The target was the WXG100 family type VII secretion target from Butyrivibrio crossotus.

Target sequence: MNTTKDISNTVKDLTKTENSITELKRKIKDYQSNINSLWVSNEMKYLNEELDSICRELTDVGMKIADIGDDVLKVVSISK

Starting antibody Fv, with the heavy and light chains each numbered sequentially: VH: QVQLQQSGPELEKPGASVKISCKASGYVFTRNDINWVKQSHGKSLEWIGLINPDNGDTSYNQKFRGKATLTVDKSSSTAYMDLLSLTSEDSAVYFCARLLPFVGLLDYWGSGTPVTVSS VL: DIELTQSPAIMSASPGEKVTMTCSASSSVDPLHWYQQKSGTSPKRWIYDASRLASGVPGRFSGSGSGNSYSLTISSVEAEDDATYYCQQFSNGRVTFGSGTKVEIK

Backbone model:
Amino acid sequence: MNTTKDISNTVKDLTKTENSITELKRKIKDYQSNINSLWVSNEMKYLNEELDSICRELTDVGMKIADIGDDVLKVVSISK
Amino acid sequence: QVQLQQSGPELEKPGASVKISCKASGYVFTRNDINWVKQSHGKSLEWIGLINPDNGDTSYNQKFRGKATLTVDKSSSTAYMDLLSLTSEDSAVYFCARLLPFVGLLDYWGSGTPVTVSS
Amino acid sequence: DIELTQSPAIMSASPGEKVTMTCSASSSVDPLHWYQQKSGTSPKRWIYDASRLASGVPGRFSGSGSGNSYSLTISSVEAEDDATYYCQQFSNGRVTFGSGTKVEIK
């Protein structure tokens, strides 16, 4: 097993996950814009609040993944 | 740990140019845009621009077009900013900062490079 | 370009007081972030995504808001909170900072 290659693959997977978070947040925001252009109601307000909360939680997950990615690269730098 | 190490203070004459550096360590340099920020003494923060270290793409605040030029050297993990045709209005502290694109947060900042332009 | 206007520009407070500052955007922004900068130092990430405290930020800090109106509150100020606070947005590859709110602790 090549430890350097395994670490590189892990960094690539973390980057893909961060990109997926960005894309999912974009899709949620596009969905909000689309439904809000159709009508406004109290039910839509609550739905938008829940979608906003999901986007914030996705941001928190992204922050943790970025921290992990930084830590992995620190280990690789030391190993060389 | 992520670190952005900036070059030291600069003292220049009007009309000169200066090139300041921001050396990144503790992360993969090409994954995150590097932003540059100006702060004149006692004033607020002004965004100058950013550069994508992977492909060299830049985005500039219109105010700084023709004044600042952003470049990178991937082999040394270093971002650079050239300030051209210096005037006293360019006297400031210049920061570099790393951008997290999924949230648009400047999560790590350099310590700043003071530039003084004296007549 | 989006403009971020912070209010007040300067405020004084005594230890234990509640402090609130605002960041108003010329058009809707999401997300919005806050930085703390002490004299002679670099800005530090402080509150991100409107309401999330960065690591190491005391619990007396909170953030709220959406759209074009955001606020930062310190429930009971302490001497170490003497600093300038900046809001920031990122959209279309461009960053904008607010004008800053300087908090002076007496």

All structures and binding outcomes described here came from computational prediction, and none was measured.

The first design combined heavy F102Y with light R52N, and the pair was predicted to hurt binding badly relative to the starting antibody, the initial reference. Heavy Phe102, in CDR-H3, had rested against target Gly62 and Met63, while light Arg52, in CDR-L2, had formed a salt bridge with target Asp60. The mutations added a hydroxyl at a nonpolar contact and removed a charge pair. Either could have been costly, but the variant gave no reliable bound structure to inspect, and both were dropped.

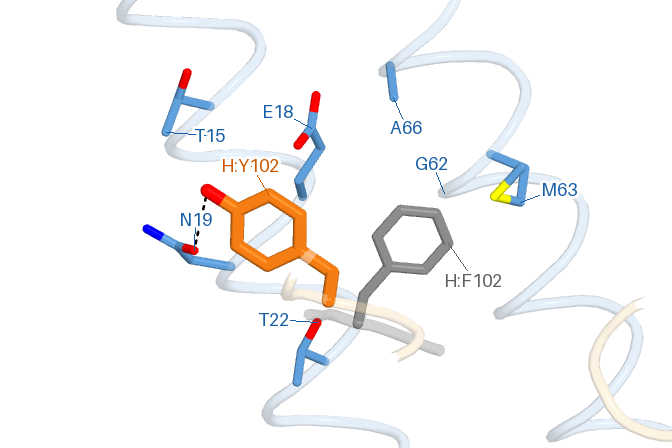
Heavy F102Y near target Glu18, Gly62 and Met63, with the old side chain in gray, the new one in orange and target residues in blue. These views use one predicted model apiece and draw its polar contacts as dashes; the text goes by what most predictions agree on, which may be fewer bonds.

In simulations of the complex, the light D30M variant was predicted to bind more favorably than the reference. Asp30, in CDR-L1, had made a salt bridge with target Lys29, and methionine instead reached that lysine through a backbone hydrogen bond. Heavy Phe102 also picked up a contact with target Ala66. An exposed salt bridge is often worth little because water competes for both charges, so the loop may have gained more by resettling than it lost. This design became the reference.

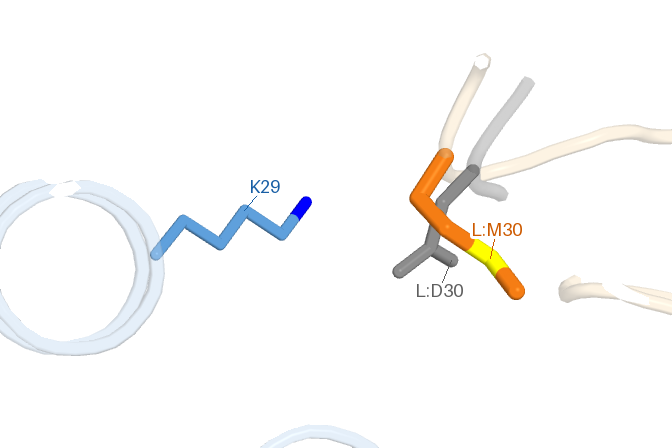
Light D30M beside target Lys29.

Heavy F102I with light P31R gave a complex predicted to form less readily than the reference. There, Phe102 lay against target Glu18, Gly62, Met63 and Ala66 and made a backbone hydrogen bond to Lys25. Isoleucine kept Gly62 and Met63 but traded the rest for Ile21, Thr22 and Thr59. Light Arg31 only grazed target Thr22, much as proline had grazed Lys29, and light Met30 lost its hydrogen bond. Losing the flat ring or adding a positive charge near target lysines could each explain the result. Neither mutation was kept.

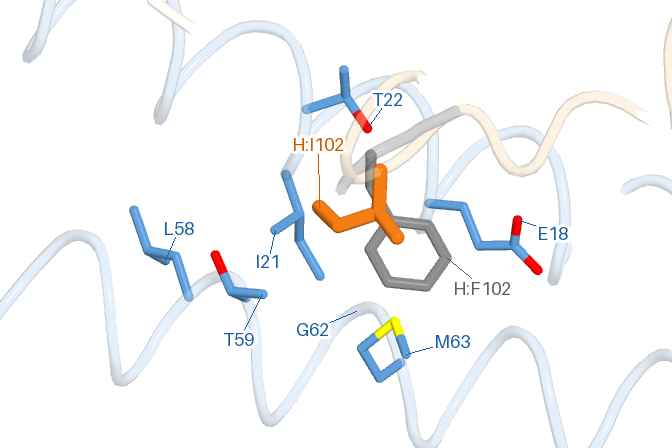
Heavy F102I among target Ile21, Thr22, Thr59, Gly62 and Met63.

Light R52W was assessed next, and the modelled binder underperformed the reference. Arginine had paired with target Asp60, although it also sat close to the like charge of target Arg56. Tryptophan removed both charge interactions and lay across Arg56, Thr59 and Asp60. Hydrogen bonds to the target from heavy Arg31, heavy Phe102 and light Met30 disappeared too. In this background the new packing apparently did not repay those losses, and Arg52 stayed.

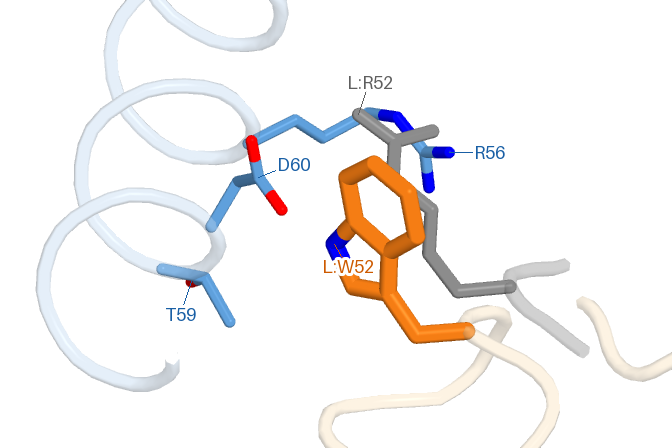
Light R52W against target Arg56, Thr59 and Asp60.

When introduced into the reference, light D49Q severely impaired predicted binding. Asp49, in CDR-L2, had touched target Thr59 and hydrogen-bonded to it. Glutamine can also form hydrogen bonds, but it is uncharged, which suggested that the carboxylate mattered here. The variant could not be placed on the target with confidence, so the structural cause remained uncertain, and aspartate was retained.

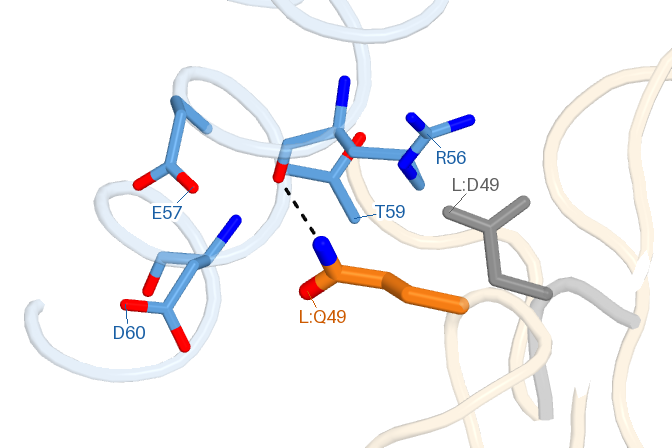
Light D49Q near target Arg56, Thr59 and Asp60.

Heavy P101K appeared to boost binding in the predictions. Both proline and lysine at this CDR-H3 position only brushed target Thr22, so the contacts did not explain the gain. Replacing proline frees the backbone and might have let the loop sit more comfortably, but that was conjecture. Lys101 was carried forward in the new reference.

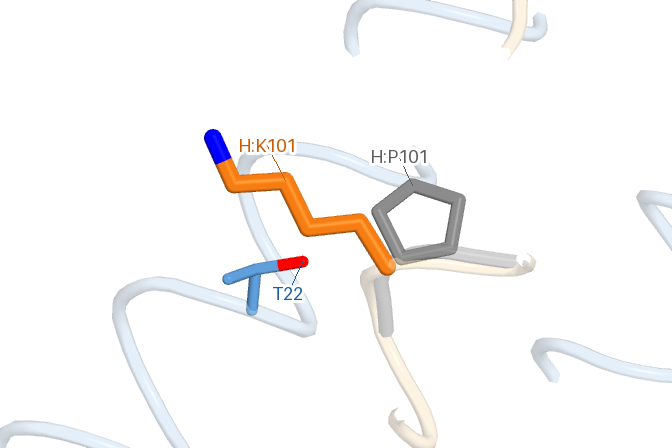
Heavy P101K beside target Thr22.

The heavy Y27F mutation seemed to do nothing to computed binding. Tyr27, in CDR-H1, had made only glancing contact with target Asp70, and phenylalanine was similarly peripheral to Asp70 and Leu73. The hydroxyl evidently contributed little, and the reference was unchanged.

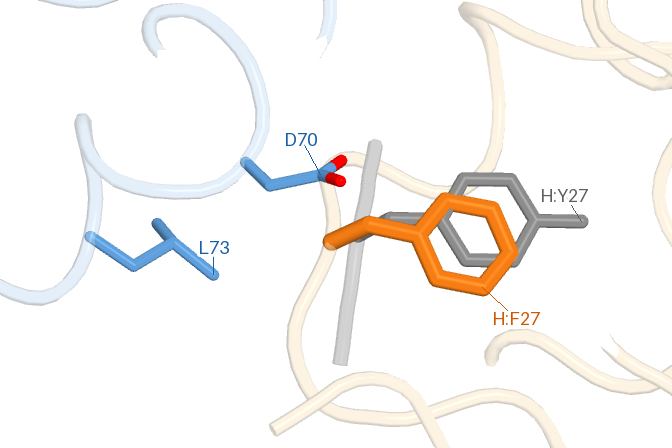
Heavy Y27F near target Asp70 and Leu73.

With heavy F102N and heavy L105Y together, the antibody was predicted to bind far less favorably than the reference. Asn102 hydrogen-bonded to target Glu18 and kept the backbone bond to Lys25 and the contact with Gly62, but it no longer covered Met63 or Ala66. Tyr105 pressed on target Met63, which leucine had only skimmed, and heavy Val103 reached it too. These additions probably could not replace an aromatic ring on a nonpolar patch, though the bulkier tyrosine might also have been responsible. Both mutations were discarded.

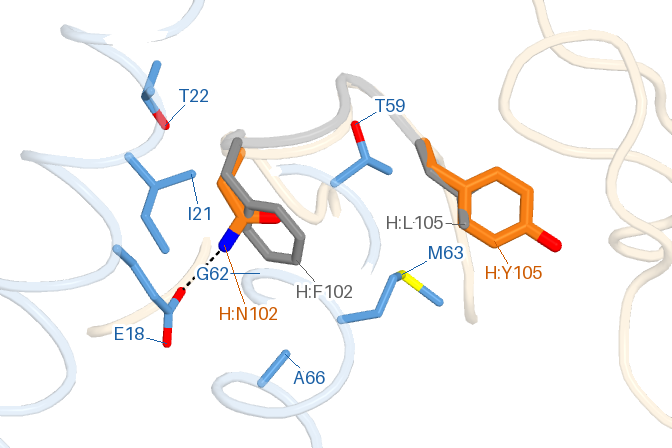
Heavy F102N and L105Y around target Glu18, Gly62, Met63 and Ala66.

The heavy R98F variant was expected to associate with the target less readily than the reference. Arg98, at the base of CDR-H3, had formed a salt bridge with target Asp70, whereas phenylalanine found no lasting contact. Heavy Arg31 took up a bridge to Asp70 but let go of target Val11 and Thr15. The acid thus seemed to recruit another positive partner at the expense of contacts elsewhere, and the mutation was rejected.

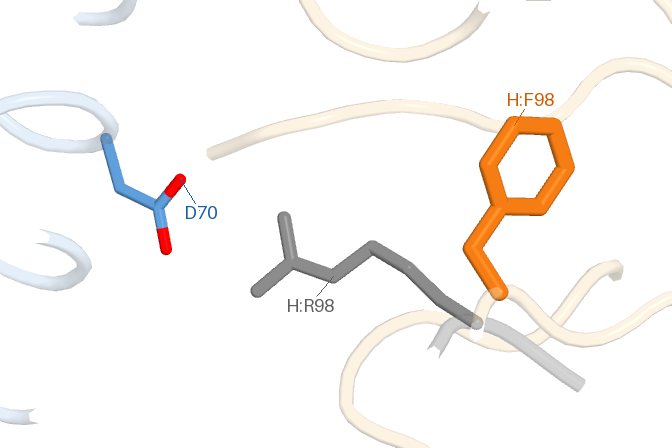
Heavy R98F near target Asp70.

Heavy R98T, at the same position, underperformed the reference in the calculations. Threonine also gave up the Asp70 salt bridge without engaging the target. Heavy Phe102 gained contacts with target Thr22 and lost Ala66, while heavy Arg31 again left Val11. Since a large aromatic and a small polar residue had both fallen short, arginine's charge and reach were the likely requirement, and it was kept.

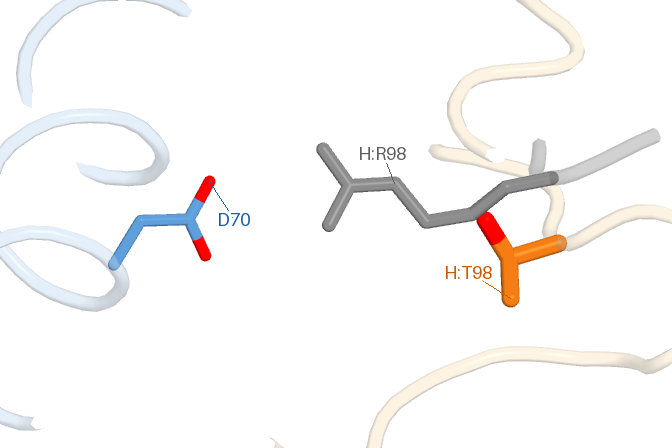
Heavy R98T near target Asp70.

Introduced together, heavy R31K and light M30D improved predicted binding. In CDR-H1, lysine preserved arginine's contact with target Val11 and its salt bridge with Glu18, losing the hydrogen bond to Thr15. Light Asp30 restored the original bridge to target Lys29, where methionine had been lying against Lys29 and Asp52. Light Asp49 gained a bridge to target Lys25, and the backbone bond of heavy Phe102 moved from Lys25 to Thr22. Better charge pairing may have helped, but neither mutation could be credited alone, particularly as the opposite swap at light position 30 had been favorable earlier. Both entered the new reference.

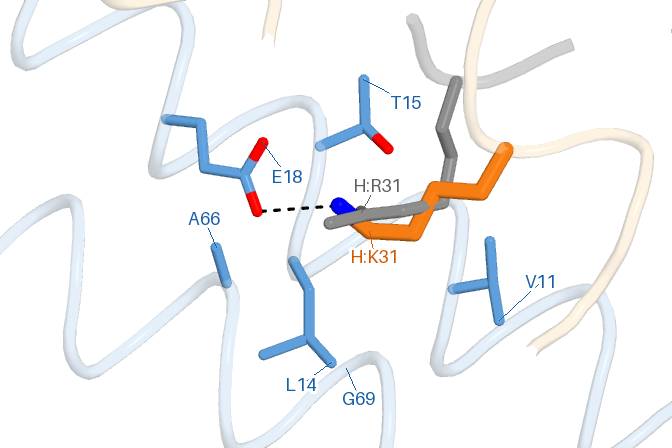
Heavy R31K near target Val11, Thr15 and Glu18.

Light Y48P appeared to compromise modelled binding. Although a framework residue, Tyr48 had covered target Thr59 and Met63, and proline made no stable contact with the target. Heavy Leu100 also came away from Met63, and light Asp49 lost its packing against Thr59. The ring probably supported its neighbors as well as burying target surface, and proline may have strained the backbone. Tyrosine stayed.

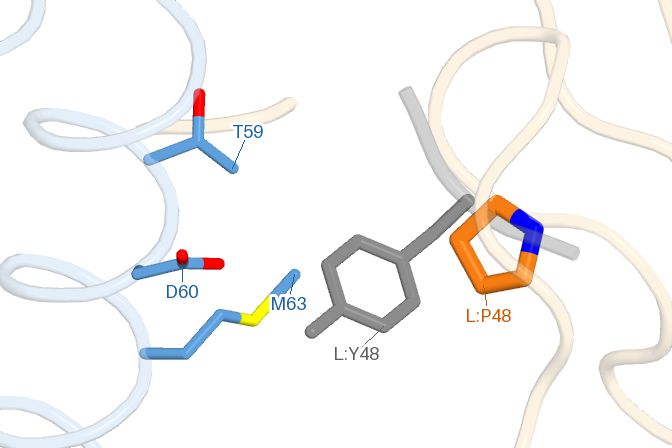
Light Y48P near target Thr59, Asp60 and Met63.

The heavy K31Q mutation seemed to hurt predicted binding. Glutamine still touched target Val11, but the salt bridge with Glu18 was gone and no other contact changed. This was a clean comparison: arginine and lysine had each offered both a hydrocarbon stem and a positive tip, and the stem alone was apparently insufficient. Lys31 was retained.

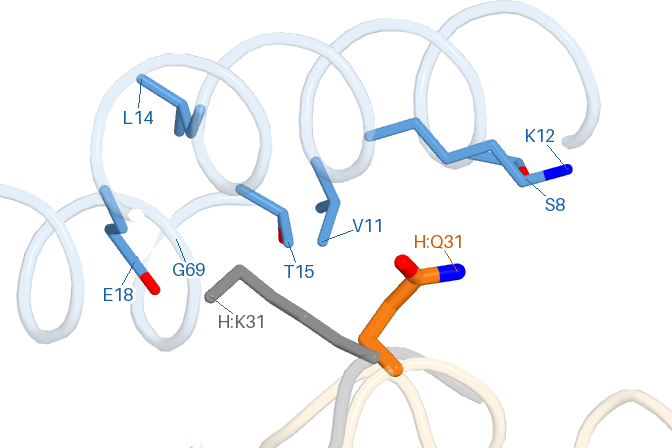
Heavy K31Q near target Val11 and Glu18.

In simulation, the light D49E variant was predicted to bind about as favorably as the reference. Glutamate reproduced the salt bridge with target Lys25 and both the hydrogen bond and the packing with Thr59, while nearby contacts were reshuffled. Glutamine, of similar length, had fared very poorly in an earlier background, so negative charge seemed to matter more than length. With no advantage to the mutation, Asp49 remained.

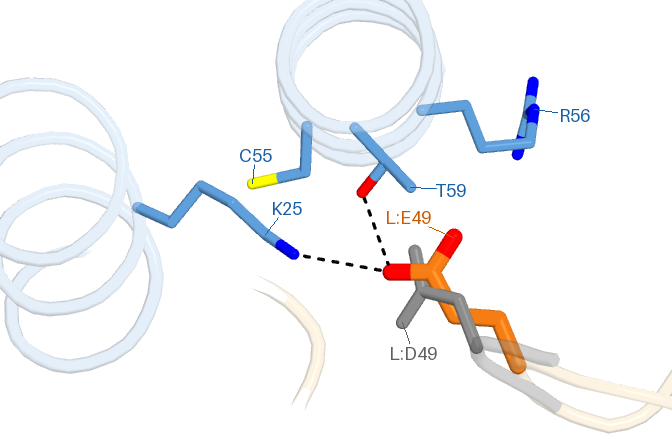
Light D49E near target Lys25 and Thr59.

A design carrying light D30M, P31E and R52W was predicted to associate more readily than the reference. Met30 gave up the salt bridge with target Lys29 but stretched along Lys25, Arg26 and Lys29, whose long side chains offer hydrocarbon surface. Glu31 bridged to target Lys25, where proline had made no consistent contact. Trp52 exchanged the Asp60 salt bridge and the repulsion from target Arg56 for packing on both residues and a hydrogen bond to the Arg56 backbone. Heavy Leu105 also settled onto target Met63.

R52W had been unfavorable alone, when it lacked that hydrogen bond, so it either fitted better here or was offset by its companions. Likewise, Glu31 may have supplied the acid that position 30 surrendered, but no design separated these effects. All three mutations passed into the new reference.

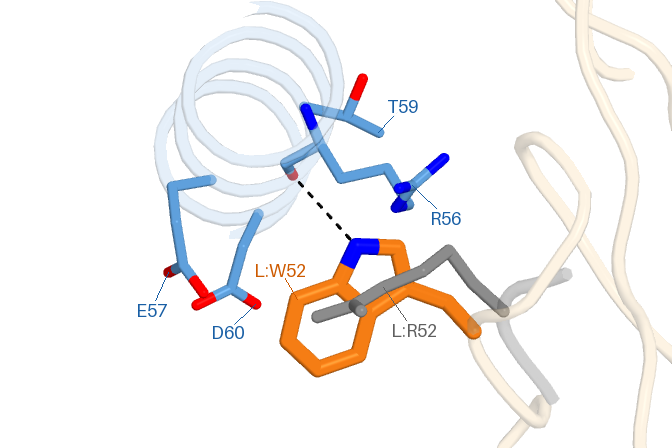
Light R52W against target Arg56 and Asp60.

On assessment of heavy L100T, the computed binder fell short of the reference. Leu100, in CDR-H3, had packed against target Met63 and Ala66, which the shorter, more polar threonine scarcely reached. Heavy Leu105 lost Met63 as well, and heavy Lys31 left target Glu18 for Ala66, Gly69 and Asp70. Leucine's nonpolar bulk probably helped hold this part of the interface in register, and it was kept.

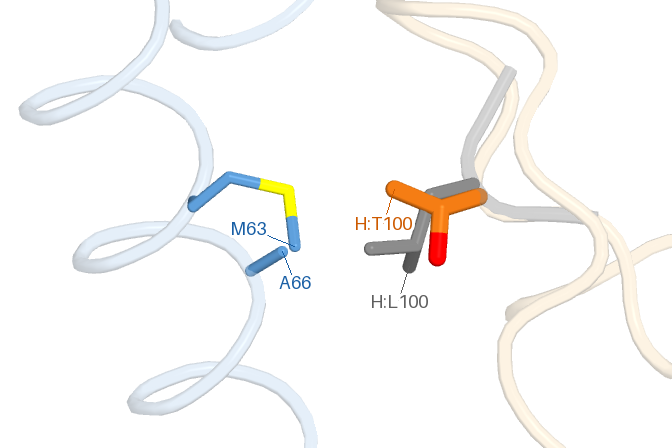
Heavy L100T near target Met63 and Ala66.

When placed in the reference, heavy G26R had essentially no effect on predicted binding. Glycine at this CDR-H1 position had been only marginally in contact with target Asp70, and arginine was no different. A positive charge near an acid apparently offered little without forming a salt bridge, and the mutation was not adopted.

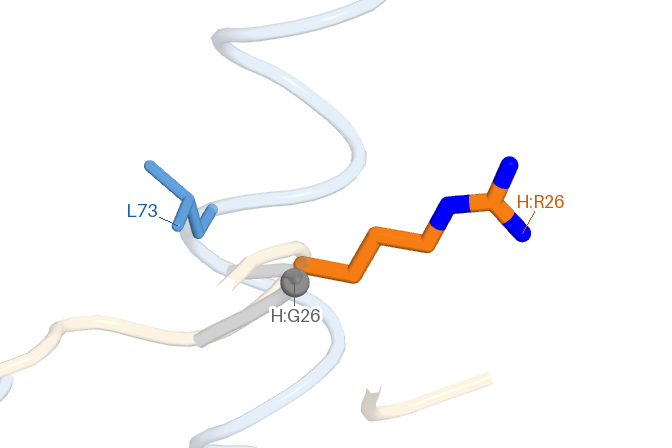
Heavy G26R near target Leu73.

The best design overall was the reference established by light D30M, P31E and R52W, which also carried heavy R31K and P101K. It was predicted to bind far better than the starting antibody, with a confidently modelled interface.

Its sequence was: VH: QVQLQQSGPELEKPGASVKISCKASGYVFTKNDINWVKQSHGKSLEWIGLINPDNGDTSYNQKFRGKATLTVDKSSSTAYMDLLSLTSEDSAVYFCARLLKFVGLLDYWGSGTPVTVSS VL: DIELTQSPAIMSASPGEKVTMTCSASSSVMELHWYQQKSGTSPKRWIYDASWLASGVPGRFSGSGSGNSYSLTISSVEAEDDATYYCQQFSNGRVTFGSGTKVEIK

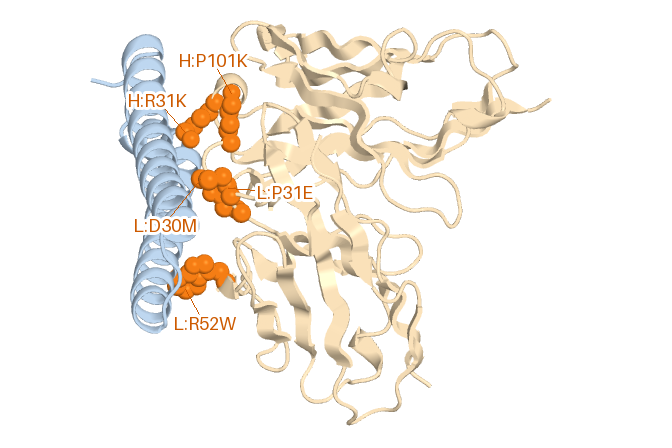
The whole final complex, with the target in pale blue, the antibody in pale orange and the side chains that differ from the start as orange spheres.

On this helical target, the predictions favored a nonpolar center flanked by matched charges. The surface around target Thr59, Gly62, Met63 and Ala66 was best covered by large hydrophobic or aromatic side chains: heavy Leu100, Phe102 and Leu105, and light Tyr48. Every design that replaced one of them was predicted to bind less well, although heavy positions 102 and 105 were never changed alone. The target's acids called for positive partners, with heavy Arg98 facing Asp70 and lysine or arginine at heavy position 31 facing Glu18. Around target Lys25 and Thr59, the models preferred aspartate or glutamate at light position 49, and the best design added a second acid at light position 31.

Light positions 30 and 52 depended on context, with methionine and tryptophan lying along the target's long charged side chains in the best combination. Lysine was favored over proline at heavy position 101 for no evident structural reason, and the mutations at heavy positions 26 and 27 made little difference. Above all, the predictions argued against removing the charges at heavy positions 31 and 98 or light position 49, and against shrinking or adding polarity to the side chains that covered target Met63.